The starting design is a 78-residue minibinder that lays a strand and two helices against an ABM domain-containing protein from Bacteroidales.

Starting binder: PKRIVLPPSGNAALYFLAAAIFLLLLGYPSEEARGVADYFRRFMREVRRRGGASREEEDEVEERIQERMQEIIREEQQ

Target: MEKKTIVARAEVLPGKEQEFISKAEPLIQGTRAEEGNISYNLYQNPSNPTAFIFYEEYKDQNAISVHAASAHFQAFGKAIEGLLASELVIESF

Structure prediction before any mutation:
């Protein structure tokens, strides 16, 4: 099975950056505890602080499906309601 | 690369559920997983037709689908 990389790009409403970061903490901790997760990191663009990237690595595609079905993934979706300024883009490599 | 785009407004939880179902199908492309996608599509079509759903309806669908996805994954890992 082949390692998989996920890049998720988020644009947050001005003034909501800190709330977004705080809401992401349970997602980050929960994901890092998944057996199939290799790494999970949130990065903020220093030149455009409303722009964020999640850089994620998983053992295989099945591990991504497990992550997507997790309670912490779904809880994050609820927690960030009203924080996004534009489309959230998820790419799998 | 495979790509999912989630709209910036509306119900973020429902769009995350849509993304979860897509990711489920990438890892577990079974008839059961396609059934989850069909169920969700029918729900979203009805939401669009009505102009929305109650918080309770959304929570129920999310819980049901999340439980079903976890069940499918467990069964396929055996």
């Amino acid at each position: 099975m082949e390692k998989k990389t996920i890049v998720a790009r988020a644009e947050v409403l001005p003034g909501k950056e800190q709330e977004f970061i705080s809401k992401a903490e349970p997602l980050i901790q929960g994901t890092r505890a998944e057996e199939g997760n290799i790494s999970y990191n949130l990065y903020q663009n220093p030149s455009n602080p409303t722009a964020f990237i999640f850089y994620e690595e998983y053992k295989d595609q099945n591990a991504i499906s497990v992550h997507a079905a997790s309670a912490h993934f779904q809880a994050f979706g609820k927690a960030i309601e009203g924080l996004l300024a534009s489309e959230l883009v998820i790419e799998s490599f | 690369p495979k790509r999912i785009v989630l709209p910036p407004s509306g119900n973020a939880a429902l769009y995350f559920l849509a993304a979860a179902i897509f990711l489920l199908l990438l890892g577990y492309p079974s008839e059961e997983a396609r059934g989850v996608a069909d169920y969700f599509r029918r729900f979203m079509r009805e939401v669009r037709r009505r102009g929305g759903a109650s918080r309770e309806e959304e929570d129920e669908v999310e819980e049901r689908i999340q439980e079903r996805m976890q069940e499918i994954i467990r069964e396929e890992q055996q």

The binder's strand pairs with target strand L88 to F93. Its first helix lies across the target's helical face, between Q61 and I80, and its third helix adds salt bridges to target K78 and E81. Nothing here is measured: all structures and effects on binding are computed. Each candidate makes one edit to the current lead, initially this design, and only improvements carry forward.

Is the binder predicted to attach better after P8->A, in the loop following its strand?

Result: Yes, it is predicted to attach better, and this candidate becomes the current lead. Proline rests against target S86 and E87, whereas alanine meets L84 and S86; binder F16 also loses touch with target L88. Removing proline's ring may let the loop settle more comfortably.

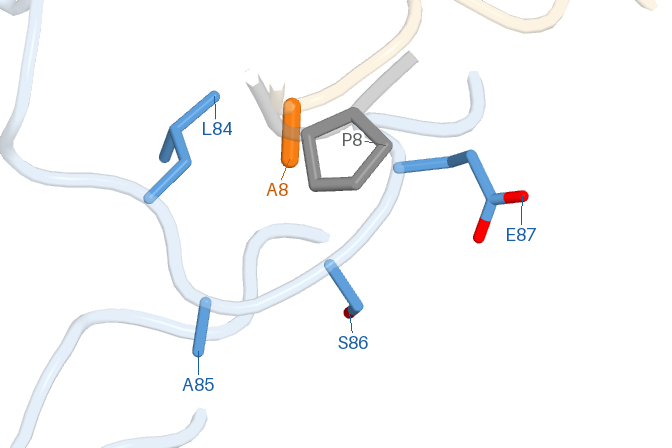
P8->A, with the old side chain gray, the new one orange, and target L84, A85, S86 and E87 blue. Throughout, dashed lines are the polar contacts of just the one model drawn; only those that persist from model to model count as bonds in the text.

Does Q77->V, in the third helix, cost us any predicted binding?

Result: Yes, predicted binding drops. Glutamine only grazes target V66, and valine makes no lasting contact. So faint a contact explains little, but valine's poorer fit to helical backbones may contribute.

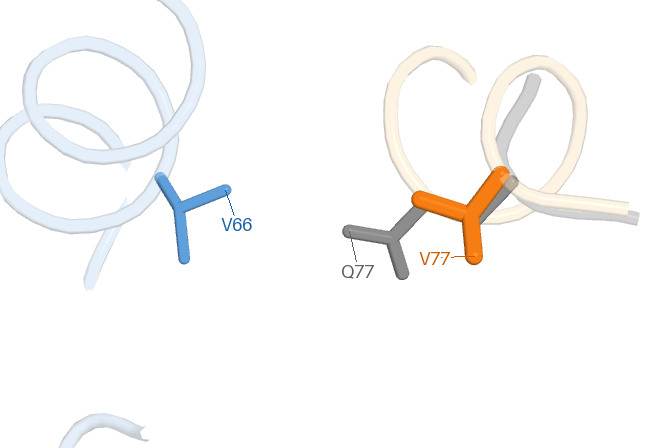
Q77->V beside target V66.

How does predicted affinity change with L26->F, near the end of the first helix?

Result: Predicted affinity falls sharply. Leucine sits against target Q61, but with phenylalanine the binder cannot be placed reliably. The rigid ring may be too bulky for this spot.

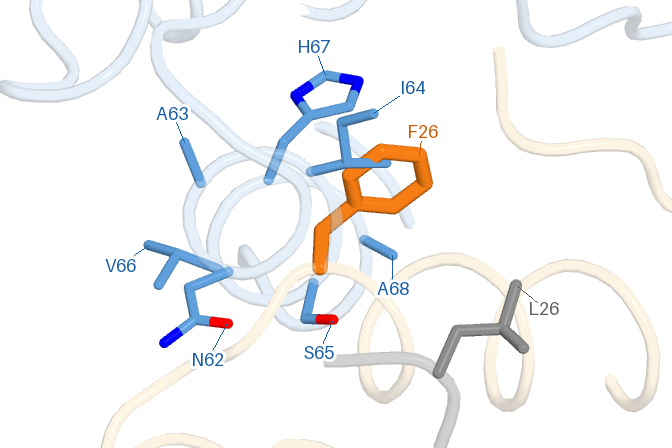
L26->F laid onto the lead's pose, near target N62 through A68.

Should we expect tighter attachment after K2->R, in the strand?

Result: No, modelled binding is about as before, so lysine stays. Both residues hydrogen-bond to target S92 backbone to backbone, which probably makes the choice between these positive side chains unimportant.

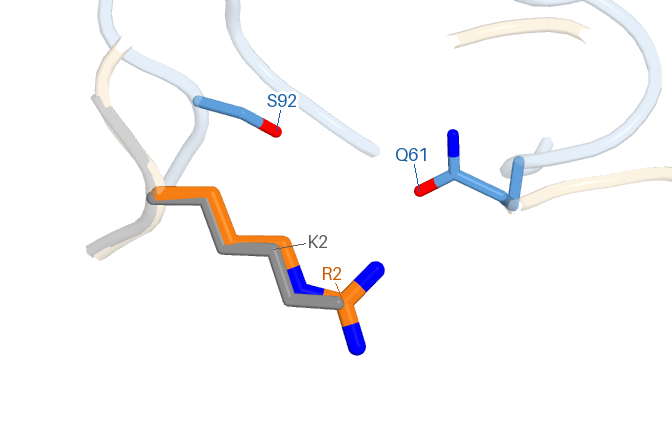
K2->R with target Q61 and S92.

Is there a cost in modelled binding to L17->Y, in the first helix?

Result: Yes, the predicted loss is large. Tyrosine keeps leucine's contact with target Q74 and adds a hydrogen bond to it. Elsewhere, binder V5, F16 and L23 gain contacts, while binder R3, L26 and Q66 part from target V89, Q61 and A71, respectively. Accommodating the ring may shift the interface at a price the hydrogen bond cannot repay.

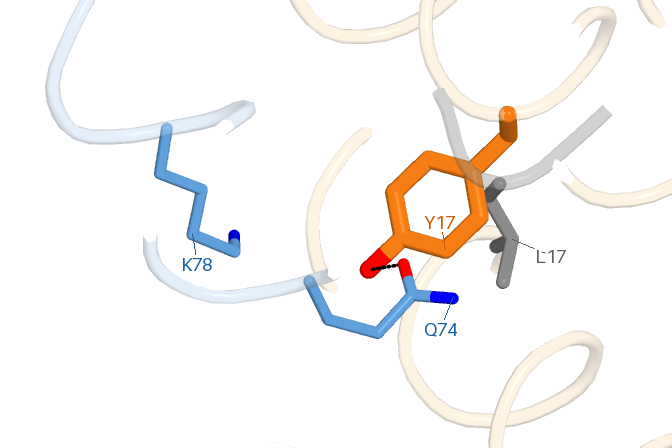
L17->Y with target Q74 and K78.

What happens to predicted affinity with A12->K, early in the first helix?

Result: Predicted affinity drops steeply. Alanine touches target E81, so lysine might seem to offer a salt bridge, yet no dependable bound arrangement emerges. E81 already pairs with binder R55 and target K78 lies nearby, so another positive charge may be unwelcome.

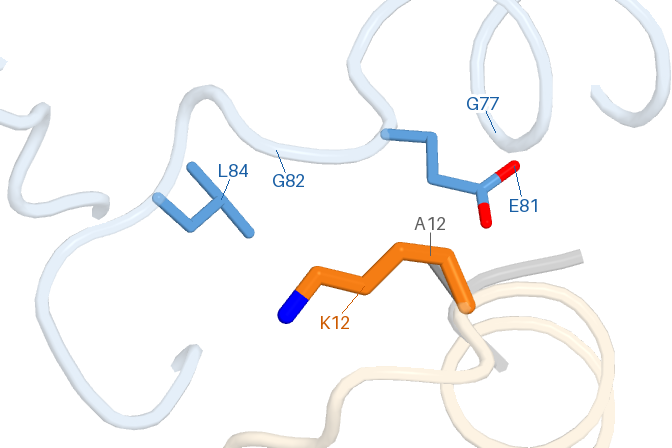
A12->K among target G77, E81, G82 and L84.

Does the modelled binder hold on better after E67->R, in the third helix?

Result: No, it is predicted to hold about as before, and the edit is not kept. Neither side chain stays in contact with the target, which probably explains why reversing the charge matters so little.

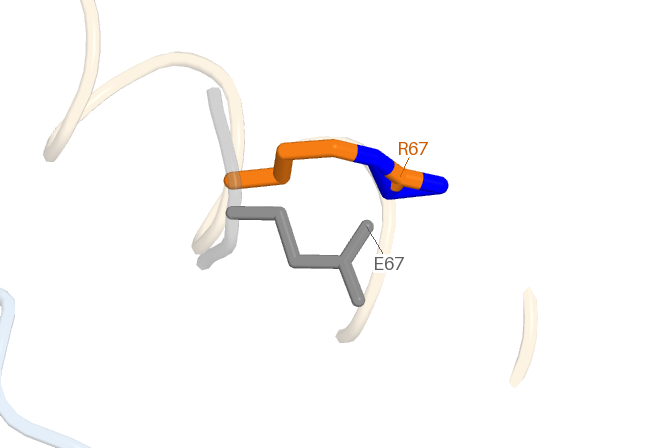
E67->R, with no target residue close enough to draw.

Do we give up any predicted binding with L24->I, in the first helix?

Result: Yes, predicted binding weakens. Isoleucine presses on target S65, which leucine only brushes, but binder G27 loses its backbone hydrogen bond to that serine. Binder A20 and Q70 also lose packing against target F73 and A69, respectively. Branching nearer the backbone may nudge the helix out of position.

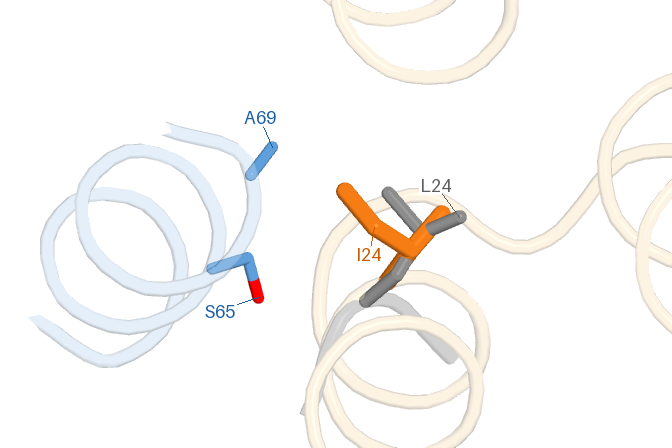
L24->I next to target S65 and A69.

What change in predicted affinity follows F16->N, in the first helix?

Result: Predicted affinity falls a long way. Phenylalanine nestles among target F73, F76, G77 and I80, while the asparagine candidate has no convincing placement. A small polar amide probably cannot replace a ring in this hydrophobic patch.

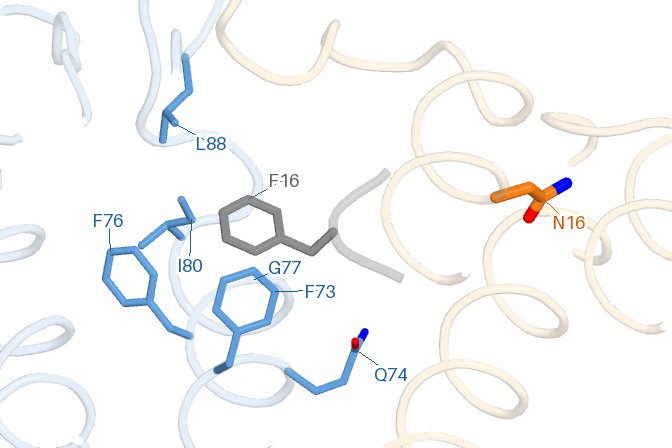
F16->N overlaid on the lead's pose, with target F73, F76, G77 and I80.

Is attachment expected to improve after A20->M, midway along the first helix?

Result: No, it is predicted to be far weaker. Alanine fits against target A68 and F73, and with methionine the binder's position becomes uncertain. The helices likely approach too closely here for a long side chain.

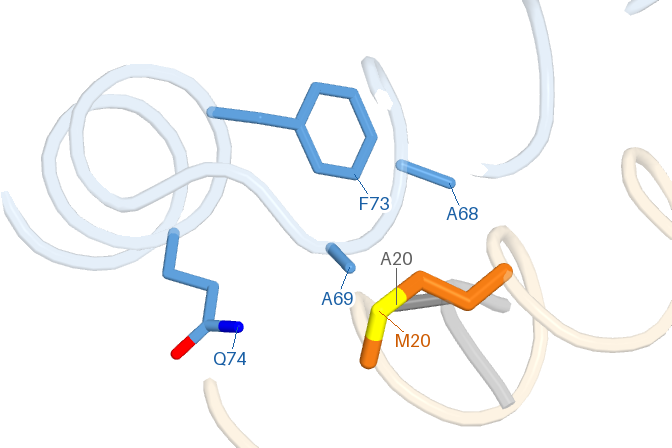
A20->M with target A68, A69, F73 and Q74.

Does L17->R, in the first helix, cost anything in computed binding?

Result: Yes, much of the computed binding is lost. Leucine lies against target Q74, whereas arginine yields no trustworthy complex. Together with tyrosine, this suggests that a polar neighbour is no reason to put a larger, hydrogen-bonding side chain here.

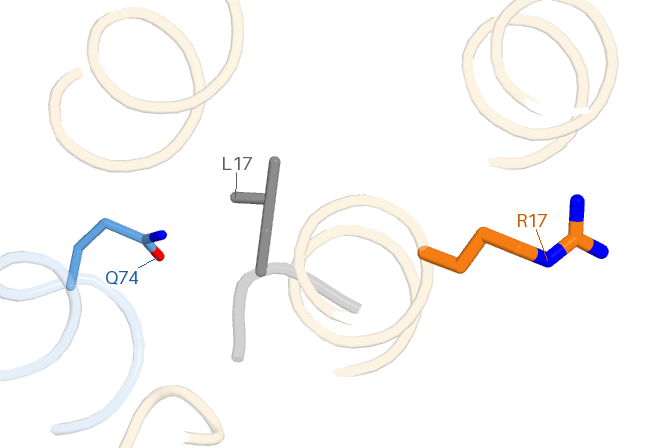
L17->R superimposed on the lead's pose, beside target Q74.

How does predicted affinity respond to Y28->H, in the loop after the first helix?

Result: Predicted affinity declines severely. Tyrosine covers target N62 and S65, but the histidine candidate finds no well-defined seat. Its smaller, more polar ring may cover that surface too poorly.

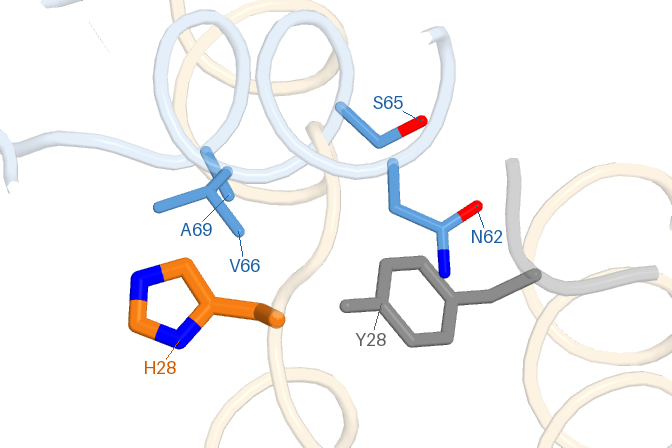
Y28->H laid onto the lead's pose, with target N62, S65, V66 and A69.

Is the binder predicted to attach more firmly after L23->F, in the first helix?

Result: No, it is predicted to attach much less well. Leucine fits against target I64 and A68 and makes a backbone hydrogen bond to S65. Phenylalanine leaves the binding mode unresolved, suggesting that hydrophobicity does not help without the proper shape.

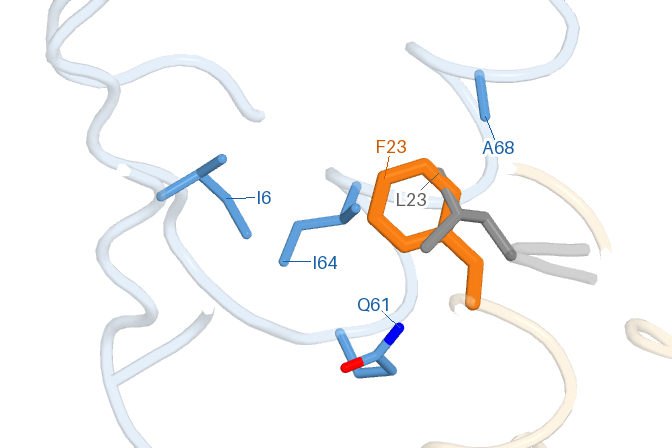
L23->F among target I6, Q61, I64 and A68.

Is any predicted binding sacrificed by R3->N, in the strand?

Result: Yes, predicted binding decreases. Arginine stretches along target V89 and E91, while asparagine only skims I90 and E91. The shorter, neutral side chain probably gives up both packing and attraction to the glutamate.

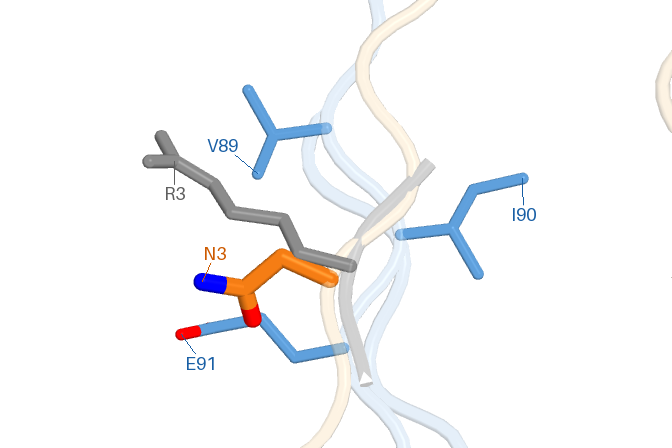
R3->N opposite target V89, I90 and E91.

What does L23->S, in the first helix, do to predicted affinity?

Result: Predicted affinity plunges, and the binder has no reliable position. Serine is probably too small and polar to replace leucine against target I64 and A68. With phenylalanine also disfavored, the site seems to need a medium-sized hydrophobic group.

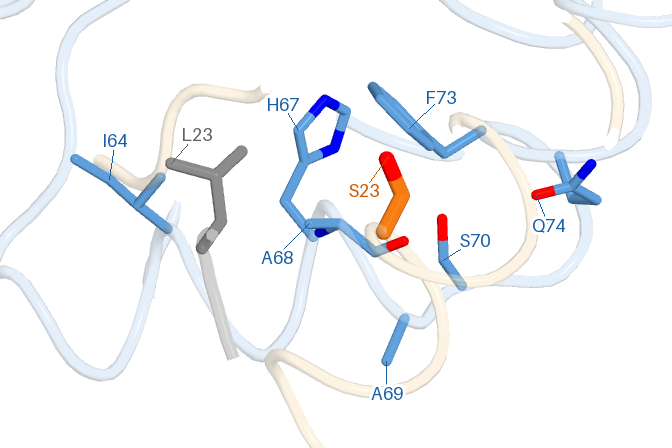
L23->S overlaid on the lead's pose, near target I64, H67, A68 and F73.

Does modelled attachment improve with L17->I, in the first helix?

Result: No, modelled attachment is far poorer. In place of leucine's contact with target Q74, there is no credible bound structure to inspect. Isoleucine matches leucine in size and hydrophobicity, so this result, alongside tyrosine and arginine, suggests that leucine's particular shape matters.

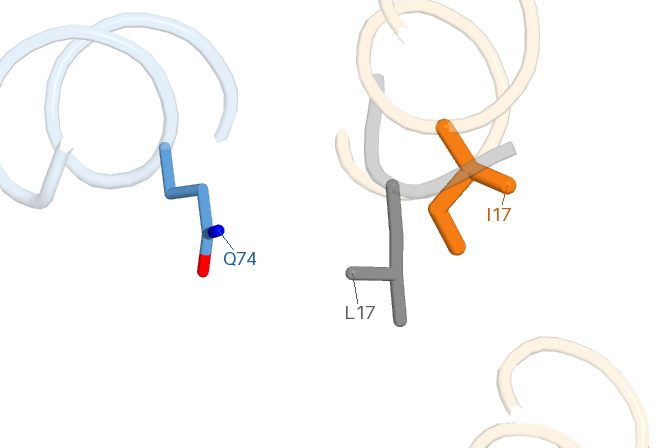
L17->I beside target Q74.

Does F16->E, in the first helix, carry a cost in predicted binding?

Result: Yes, the predicted cost is heavy, and the binder's placement is left in doubt. Glutamate would put a charge where the ring meets target F73, F76 and I80. As with asparagine, lost hydrophobic packing is the likely cause.

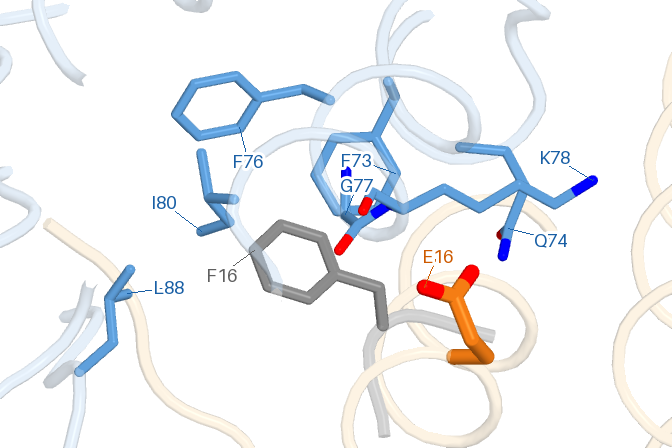
F16->E superimposed on the lead's pose, with target F73, F76, G77 and I80.

How is predicted affinity affected by L26->V, near the end of the first helix?

Result: Predicted affinity falls greatly. Valine trades leucine's packing against target Q61 for a backbone hydrogen bond to it and a contact with target S92. Binder I4, V5 and L23 gain contacts, but binder L17, Q66 and Q70 lose packing against target Q74, A71 and A69, respectively. Given the phenylalanine result too, leucine's reach and shape may keep the helices seated.

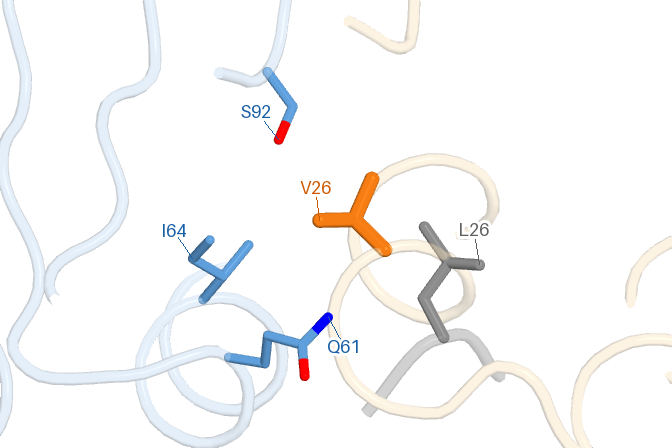
L26->V with target Q61, I64 and S92.

Is the binder expected to attach better after A12->Q, early in the first helix?

Result: Yes, predicted attachment improves, and this candidate becomes the current lead. Glutamine rests against target E81 just as alanine does, so the contacts alone do not explain the gain. Its neutral amide may offer more surface than alanine without bringing lysine's charge.

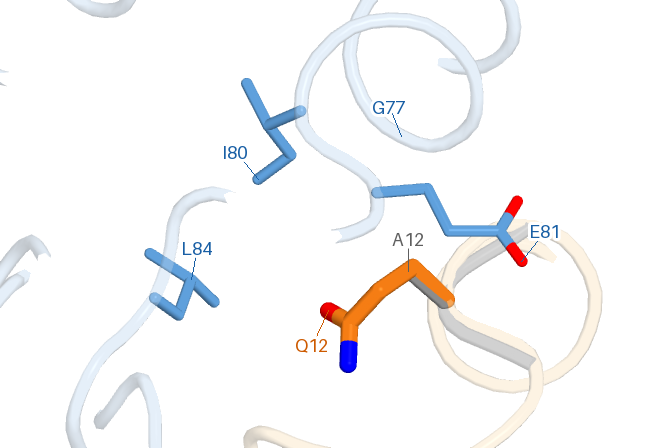
A12->Q among target G77, I80, E81 and L84.

The best design overall carries P8->A and A12->Q. It is predicted to bind far better than the starting design, with a confidently modelled interface.

Final binder: PKRIVLPASGNQALYFLAAAIFLLLLGYPSEEARGVADYFRRFMREVRRRGGASREEEDEVEERIQERMQEIIREEQQ

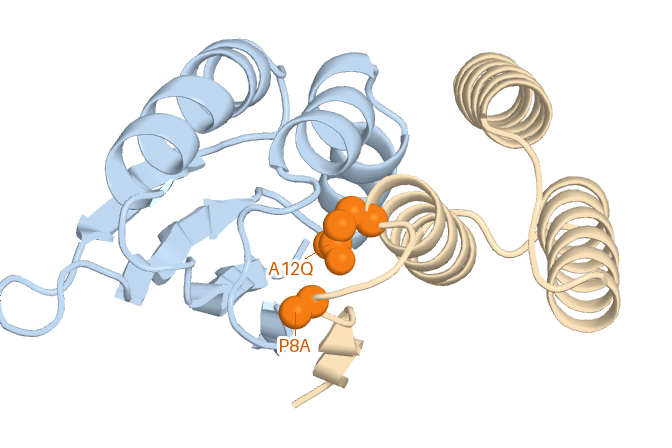
The whole final complex, with the target pale blue, the binder pale orange, and the side chains from P8->A and A12->Q as orange spheres.

For this target, the predictions favor a closely fitted, largely hydrophobic first helix. That means an aromatic F16 against target F73, F76, G77 and I80, a small A20 against target A68 and F73, and leucines at binder positions 17, 23 and 26, facing target Q74, I64 and Q61. They also favor leucine over isoleucine at binder position 24, and tyrosine over histidine at 28.

Along the strand, the favored design pairs binder K2, I4 and L6 with the target's backbone and keeps the long, positive R3, which forms a salt bridge with target E91 in the final model. Alanine is preferred to proline at binder position 8, and neutral glutamine to alanine or lysine at 12. The salt bridges from binder R55 to target E81, and from binder D59 and E62 to target K78, persist, though no candidate tests them.

The predictions argue against polar replacements for binder F16 or L23, extra bulk at 17, 20, 23 or 26, and valine or isoleucine at the helical positions where they are tried. They favor preserving the fit of the whole interface over adding a local contact that disturbs it.